# Reading an antibody interface with an ArsR-family regulator

The target is a DNA-binding transcriptional regulator of the ArsR family from Bacillales: MNAATFSALAEPNRMNIIELLRDFGALTVGEISNKLDLRMPQSSKHLHVLAKVGLVSVKADANRRIYSIRQESFVEMDKWLESFIRDKEEQFDRFENLLMKKQAIEKSDHDEPR

The starting binder is an antibody Fv: VH: EVQLVESGGGLVQPKGSLKLSCAASGFPFDIDFFNWVRQAPGKGLEWVARIQSKESNYVTYYADSVKDRFTISRDDSQSMLYLQMNNLKTEDTAMYYCVRGPLGYWGQGTSVTVSS VL: DIQMTQSPASLSASVGETVTITCRASGNLKKRLAWFQQKQGKSPQLLVYNAKRLEDGVPSRFSGSGSGTQYSLKINSLQPEDFGSYYCQHNRGGRTTFGGGTKLEIK

Modelled complex:
């Protein structure tokens, strides 16, 4: 996960391209251009930036280049975001400490006449 | 151009099984993801299942109404999408559409009737 | 799961009228909403995506609007070919949800 990936997404047209590919599946440069009202050189330049950082894959099909989401990059991004929201090591340590505290209470109760 | 052709529909008894096929052409099948959508006679559209591409590890999703009874699969070498339907119920009676992506091209459908 | 309520369920209108179909969601769709048209005996066809973008070849008398939990499809000056069924659609978490549909009939 790196800053270049976020920089690539920080442009409205590139964000729109990613969302198109998410929703329509694989698309040619011409199809992307038509759907977003972009000229083909603009779309091609944006797709090059997205491909360079690994957010999209390109496949040649006869005379055309077809682009699709590279989902692996989004899985990596999701994991990176999750590290800010939930720290599984911290939750595990808190659970372990609760078990130790509970064992200490049970030992104290065992030693006391009721 | 782009074509999606469903087949394998027909009449089947309750608790029976049926396997639907969708033959794709006119685009690189292997990099795309696909859905099955159904429509009971006189009713609305109901999404059934989705399968992702190989690069997305063929992850699958199912509607609750069909989970554990239906299995979506694909054969990229033959450009084929499948829906294995087991333990069929009368409420599974519908036209079944093969769909390229959630907003992409729709096939013409294949009819499934589950009746005694 | 997001629930979508589409209204009205059926609508009668004359050629030349303007009609509006509404889709209301149980949660924020963030404009990830599409409209489909289905003529009798045919597969659904995409009309509008991202709430307001017209698909290629769709007449400009169709327009989509809305945000958050409420979205609309407006059809200005109805033509004979516009009669049929209309569905809203949302995609989230690998799942697709359709509205219940609106049957648009000639009056």
């Amino acid at each position: 996960m790196n800053a270049a990936t976020f920089s690539a997404l920080a442009e409205p047209n590139r964000m729109n391209i990613i969302e198109l590919l998410r929703d329509f599946g694989a698309l040619t440069v011409g199809e992307i251009s038509n759907k977003l009202d972009l000229r083909m050189p603009q779309s091609s330049k944006h797709l090059h930036v997205l491909a360079k950082v690994g957010l999209v894959s390109v496949k040649a099909d006869a005379n055309r280049r077809i682009y699709s989401i590279r989902q692996e990059s989004f899985v990596e991004m999701d994991k990176w975001l999750e590290s800010f929201i939930r720290d599984k090591e911290e939750q595990f340590d808190r659970f372990e400490n609760l078990l130790m505290k509970k064992q200490a209470i049970e030992k104290s109760d065992h030693d006391e006449p009721r | 151009e782009v074509q999606l052709v469903e087949s394998g529909g027909g009449l089947v008894q309750p608790k029976g099984s049926l396997k639907l096929s969708c033959a794709a052409s006119g685009f690189p099948f292997d990099i795309d993801f696909f859905n099955w959508v159904r429509q009971a006679p006189g009713k609305g559209l109901e999404w059934v299942a989705r399968i992702q591409s190989k690069e997305s590890n063929y992850v699958t999703y199912y509607a609750d109404s069909v989970k554990d009874r239906f299995t979506i699969s694909r054969d990229d070498s033959q450009s084929m999408l499948y829906l294995q339907m087991n333990n069929l119920k009368t409420e599974d009676t519908a036209m079944y559409y093969c769909v390229r992506g959630p907003l992409g091209y729709w096939g013409q459908g294949t009819s499934v009737t589950v009746s005694s | 799961d997001i629930q979508m309520t589409q209204s009205p369920a059926s609508l009668s209108a004359s050629v030349g009228e303007t009609v509006t179909i509404t889709c209301r969601a149980s949660g924020n769709l963030k404009k990830r909403l599409a409209w489909f048209q289905q003529k009798q005996g045919k597969s659904p066809q995409l009309l509008v995506y991202n709430a307001k973008r017209l698909e290629d070849g769709v007449p400009s008398r169709f327009s989509g609007s809305g945000s958050g939990t409420q979205y609309s499809l407006k059809i200005n000056s109805l033509q004979p070919e516009d009669f049929g069924s209309y569905y809203c659609q949302h995609n989230r978490g690998g799942r697709t949800t359709f509205g219940g549909g609106t049957k648009l009939e000639i009056k």

Heavy- and light-chain residues carry the prefixes H: and L:, target residues carry none, and numbering is sequential along each chain. The site spans a helix bearing R22, D23 and F24, the following loop at G25 and A26, strand residues including K59, D61 and I66, and helical K35 and Q71. All structures and effects on binding here come from computation, not experiment.

## H:R100L + H:G101T

H:R100 hydrogen-bonds to the A26 backbone, and H:G101 grazes D23 and F24. How do leucine and threonine fare here?

Predicted binding is far weaker, and the starting design stays. No reliable pose emerges, so the cause is uncertain, though threonine may crowd a space suited to glycine.

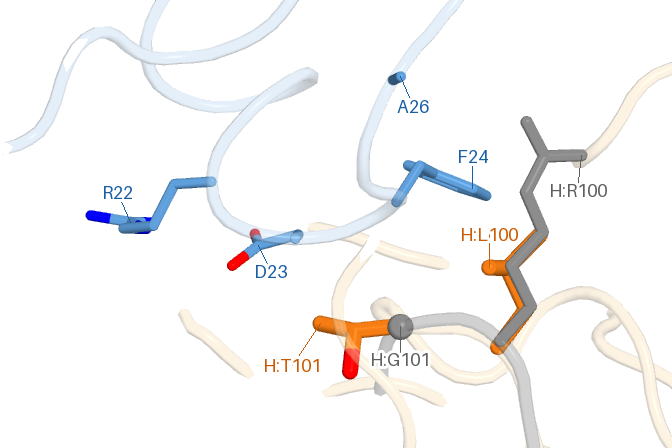
H:R100L + H:G101T, overlaid on the earlier pose near D23, F24 and A26, with old side chains gray, new ones orange and target residues blue. Dashes in these pictures mark polar contacts in a single prediction; the text goes by what most predictions agree on, which may be fewer bonds.

## H:I31V + H:D32Q

H:I31 rests against A26, K59 and I66. H:D32 touches G25 and A26 and bonds to the A26 backbone. What follows from shortening one and making the other a neutral amide?

Computed binding goes up, and both swaps carry forward. Valine retains A26 and K59, glutamine keeps the backbone bond, and H:R100 loses its own. A neutral group may be easier to bury here, but neither swap is tested alone.

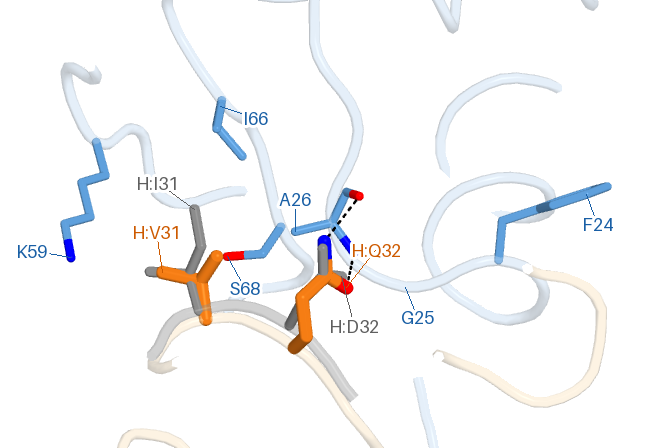
H:I31V + H:D32Q beside A26, K59 and I66.

## H:S56N + H:P102A

H:S56 hydrogen-bonds to Q71, and H:P102 lies against D23. What do asparagine and alanine offer?

The pair is predicted to stabilize the complex and is kept. In a shifted pose, H:N56 bonds to the backbones of I69 and Q71, while H:A102 makes a backbone-to-backbone bond with D23. Alanine has the backbone NH that proline lacks, although either swap could supply the gain.

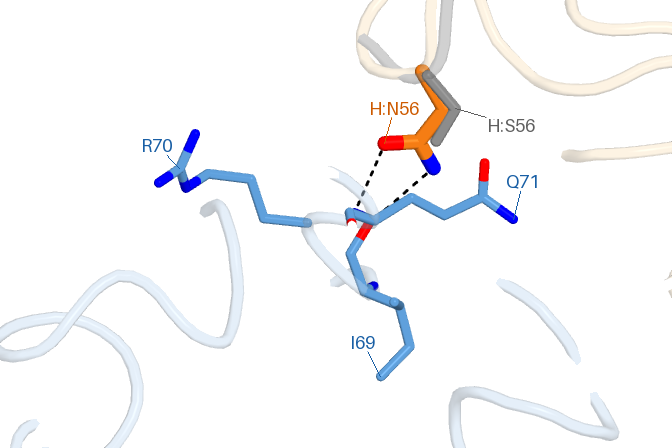
H:S56N near I69 and Q71, with the old binder overlaid on the new pose.

## H:Q32S

H:Q32 touches A26 and bonds to its backbone. Can a smaller polar residue do that job?

This variant scores below the best design so far. The pose moves and serine only brushes A26, probably being too short to make the bond.

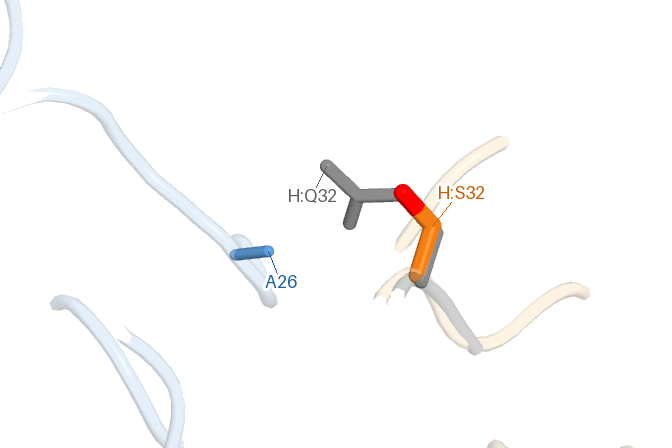
H:Q32S beside A26, with the old binder overlaid on the new pose.

## H:P28A

H:P28 sits against D61 and I66. Does trimming it to alanine matter?

Computed binding is about level, and proline stays. Alanine scarcely reaches either residue, suggesting that the ring's packing contributes little.

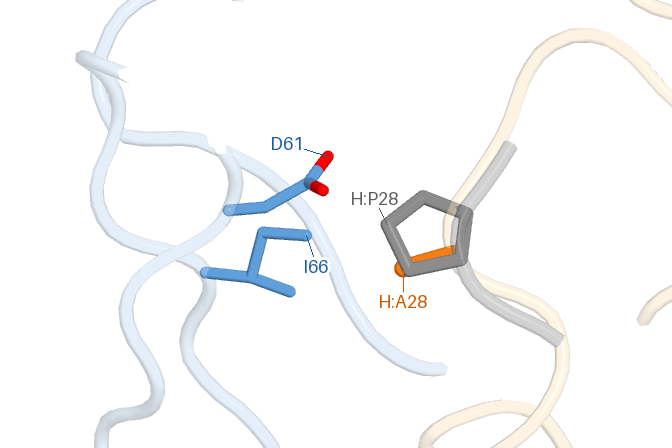
H:P28A near D61 and I66.

## L:L29F

L:L29 makes no lasting contact with the target. Does a larger, aromatic side chain change anything?

Predicted binding hardly moves, and the swap is dropped. The pose shifts, but phenylalanine finds no steady partner either.

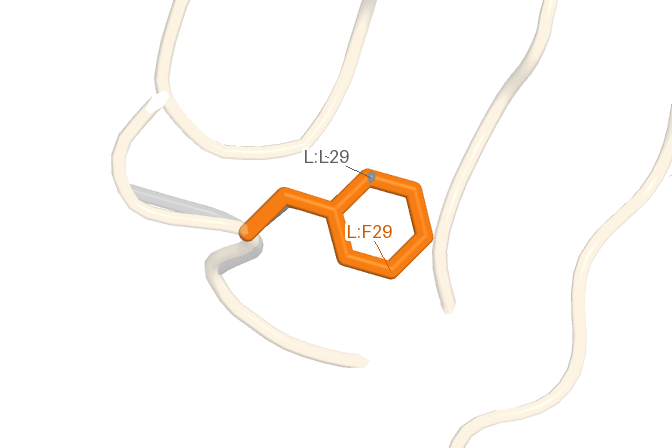
L:L29F, with the old binder overlaid on the new pose and no target residue close enough to draw.

## H:R100S + L:R92D

H:R100 now only skims A26 and E31, and L:R92 has no steady target contact. What happens when both positive charges go?

The variant scores alongside the best design so far, which stays. Serine grazes F24, and aspartate engages nothing. H:Q32 and L:N91 gain hydrogen bonds while H:Q32 and H:A102 lose some packing, changes that may cancel. Neither arginine seems essential at this stage.

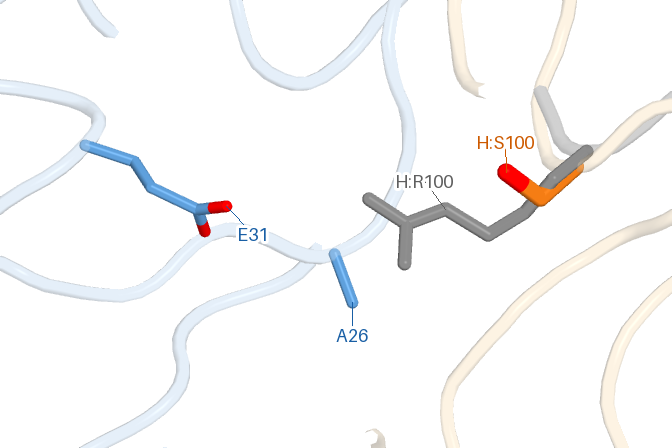
H:R100S near A26 and E31.

## H:F33G + L:R32P

H:F33 covers G25. L:R32 forms a salt bridge with D23 while lying against the like-charged R22. How does the interface take glycine and proline?

Computed binding drops sharply, so both are discarded. The pose shifts, and neither new residue holds a target contact. Either loss could be responsible.

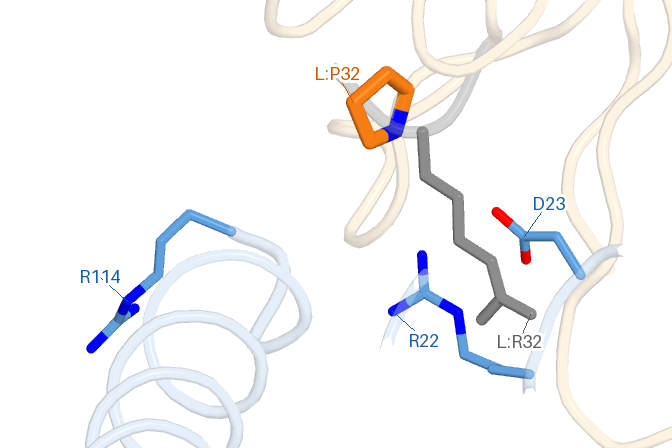
L:R32P near R22 and D23.

## H:F33G

This time only the ring over G25 is removed. What does that do with L:R32 left in place?

Predicted binding is again far weaker. H:G33 has no steady contact, and H:N56 loses its bond to I69. Because G25 has no side chain, it exposes a flat patch of backbone that a ring probably covers well.

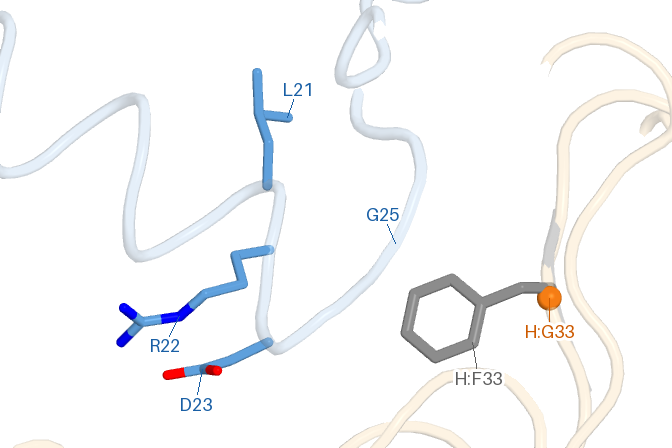
H:F33G beside R22, D23 and G25.

## H:L103R

H:L103 packs against D23 and F24 and bonds backbone to backbone with D23. Does a positive charge suit this spot?

Computed binding is essentially unchanged, and leucine remains. Arginine keeps those contacts and adds a salt bridge to D23, but as the pose shifts, L:R32 trades D23 for E19. The new bridge may simply replace the old.

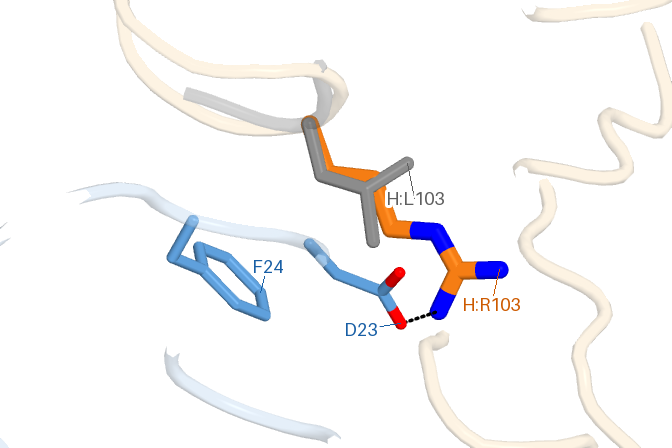
H:L103R beside D23 and F24.

## L:Y49E + L:R53Q

L:Y49 leans on L20 and F24, and L:R53 on L36. How do glutamate and glutamine compare?

Together they are predicted to destabilize the complex. Glutamate keeps F24 but loses L20 and puts a negative charge near D23, while glutamine loses steady contact. Lost packing and repulsion could both contribute.

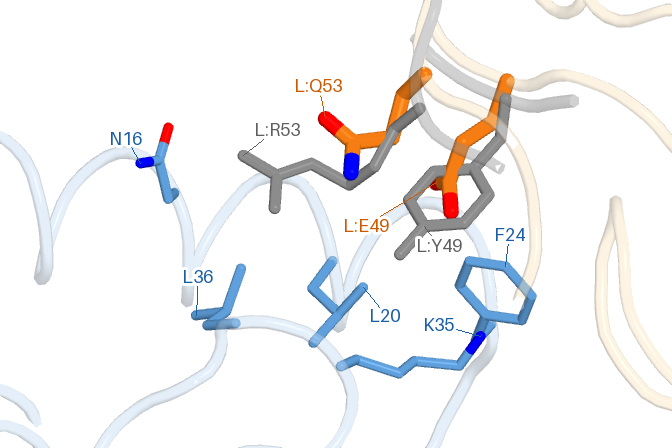
L:Y49E + L:R53Q near L20, F24 and L36.

## H:P28T

The proline against D61 and I66 now becomes threonine. What difference does a hydroxyl make?

Predicted binding is stronger, and H:T28 joins the best design so far. It packs against K59 and I66 and hydrogen-bonds to D61. Neither proline nor alanine can offer that side-chain bond, which likely explains the gain.

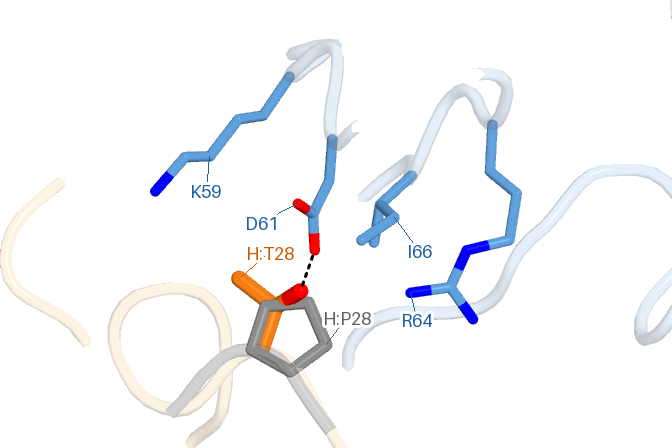
H:P28T among K59, D61 and I66.

## H:L103V + L:L29I

H:L103 contacts D23 and F24, while L:L29 has no steady partner. Does branching closer to the backbone matter?

Computed binding holds steady, and neither swap is kept. Valine preserves the packing and backbone bond, and isoleucine remains unengaged. D23 loses its bridge to L:R32 but gains a bond from L:N91, perhaps an even trade.

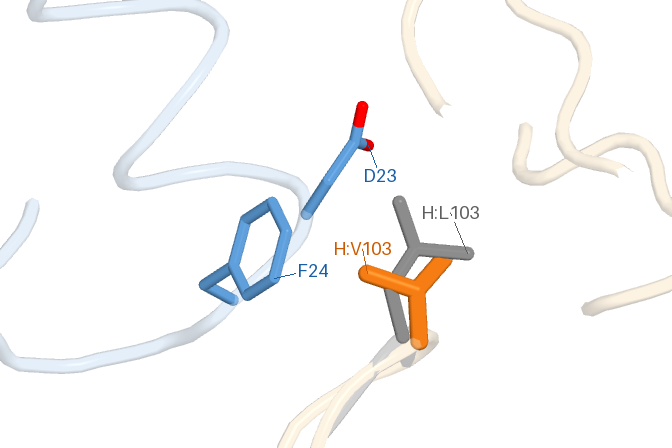
H:L103V beside D23 and F24.

## H:Q52N + L:K31N

H:Q52 just brushes Q71, and L:K31 makes no lasting contact. What does asparagine do in each place?

The variant scores about the same and is set aside. H:N52 gains a hydrogen bond to Q71, while L:N31 finds no partner. The new bond may merely replace one to water.

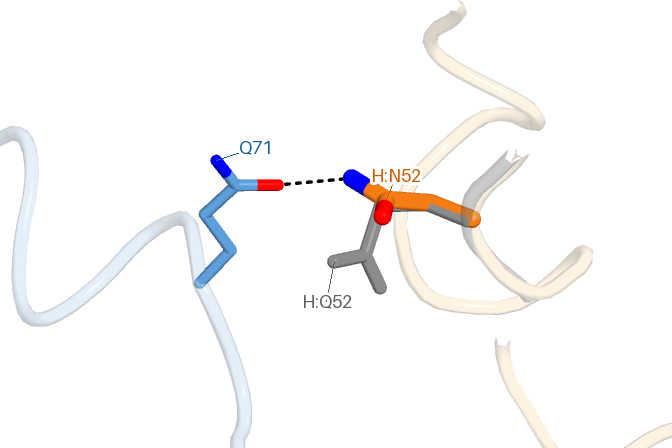
H:Q52N near Q71.

## L:Y49L

L:Y49 spans L20 and F24. Can leucine, also hydrophobic, stand in?

Computed binding goes down, so tyrosine stays. Leucine reaches F24 but not L20, and H:T28 loses its packing on K59. Glutamate also missed L20, suggesting that the ring's reach matters.

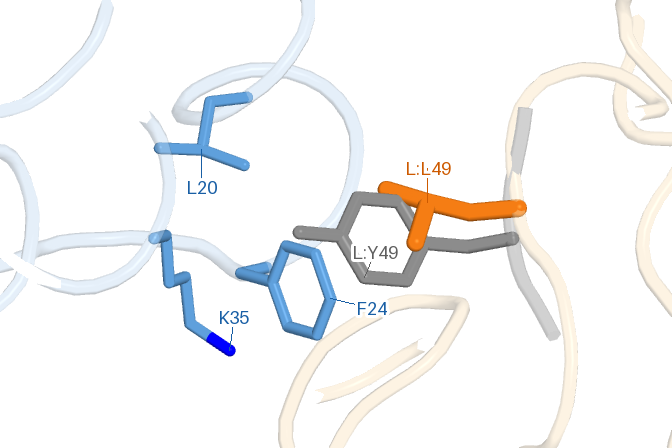
L:Y49L near L20 and F24.

## H:F33L + L:R53Y

H:F33 lies over G25, and L:R53 now bonds to the K35 backbone. How do leucine and tyrosine serve?

The variant scores far below the best design so far. Leucine only skims R22 and G25, and tyrosine has no steady contact. This fits a need for the ring at H:33, though the lost K35 bond may also count.

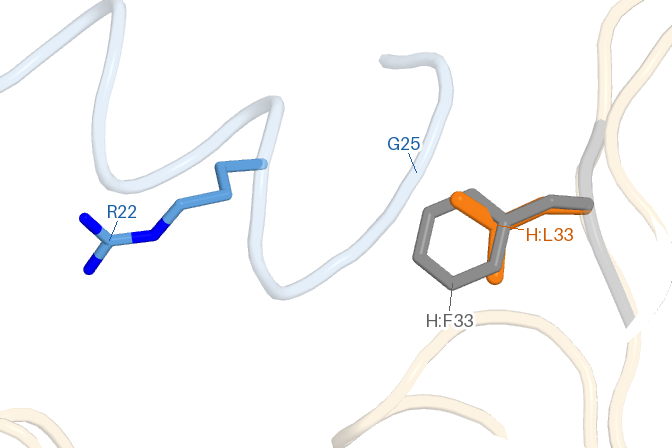
H:F33L near R22 and G25, with the old binder overlaid on the new pose.

## H:V31I + H:F33Y

H:V31 touches A26 and K59, and H:F33 covers G25. What comes of restoring isoleucine and giving the ring a hydroxyl?

Predicted binding is weaker, and both are dropped. Isoleucine regains I66, and tyrosine keeps G25 while bonding to the R22 and D23 backbones. However, H:T28 loses its packing on I66, and H:E55 on S57. The extra bulk may displace neighbors, but the contacts do not settle which swap costs more.

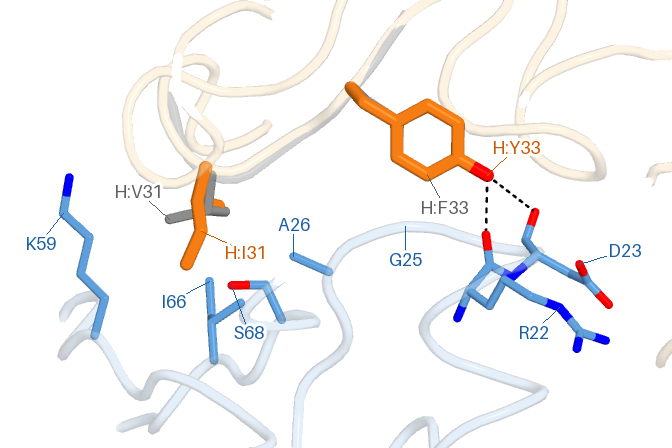
H:V31I + H:F33Y near D23, G25, A26 and I66.

## What this target wants

The best design overall carries H:P28T + H:I31V + H:D32Q + H:S56N + H:P102A: VH: EVQLVESGGGLVQPKGSLKLSCAASGFTFDVQFFNWVRQAPGKGLEWVARIQSKENNYVTYYADSVKDRFTISRDDSQSMLYLQMNNLKTEDTAMYYCVRGALGYWGQGTSVTVSS VL: DIQMTQSPASLSASVGETVTITCRASGNLKKRLAWFQQKQGKSPQLLVYNAKRLEDGVPSRFSGSGSGTQYSLKINSLQPEDFGSYYCQHNRGGRTTFGGGTKLEIK

Its predicted binding is far stronger than the starting design's, and its interface is modelled with confidence.

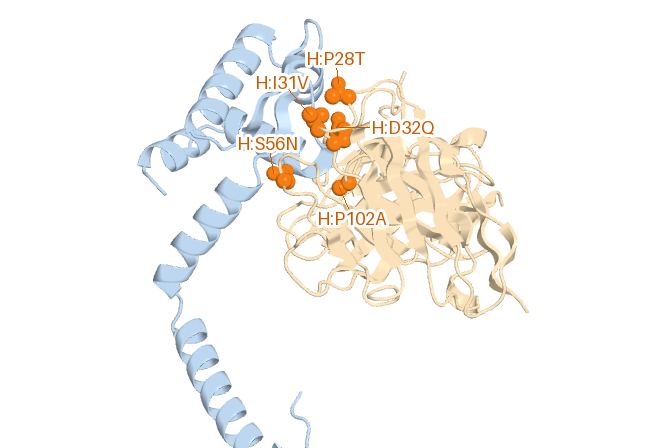
The final complex, with the target pale blue, the binder pale orange and changed side chains as orange spheres.

The predictions favor aromatic rings at two positions: phenylalanine at H:33 over G25, and tyrosine at L:49 across L20 and F24. They also favor hydrogen-bonding side chains of suitable reach, with threonine at H:28 for D61 and glutamine at H:32 for the A26 backbone.

Valine at H:31, asparagine at H:56 and alanine at H:102 are favored too, though each arrived in a pair. The last two bond to the target's backbone. Salt bridges from H:D30 to K59, L:R32 to D23 and L:E55 to K35 round out the interface, but are not tested singly. H:103 tolerates varied side chains, all keeping its backbone bond to D23.

The predictions argue against shrinking H:33, H:32 or L:49, and against combining leucine at H:100 with threonine at H:101. An extra polar contact is no guarantee of stronger computed binding, especially when it displaces an existing one.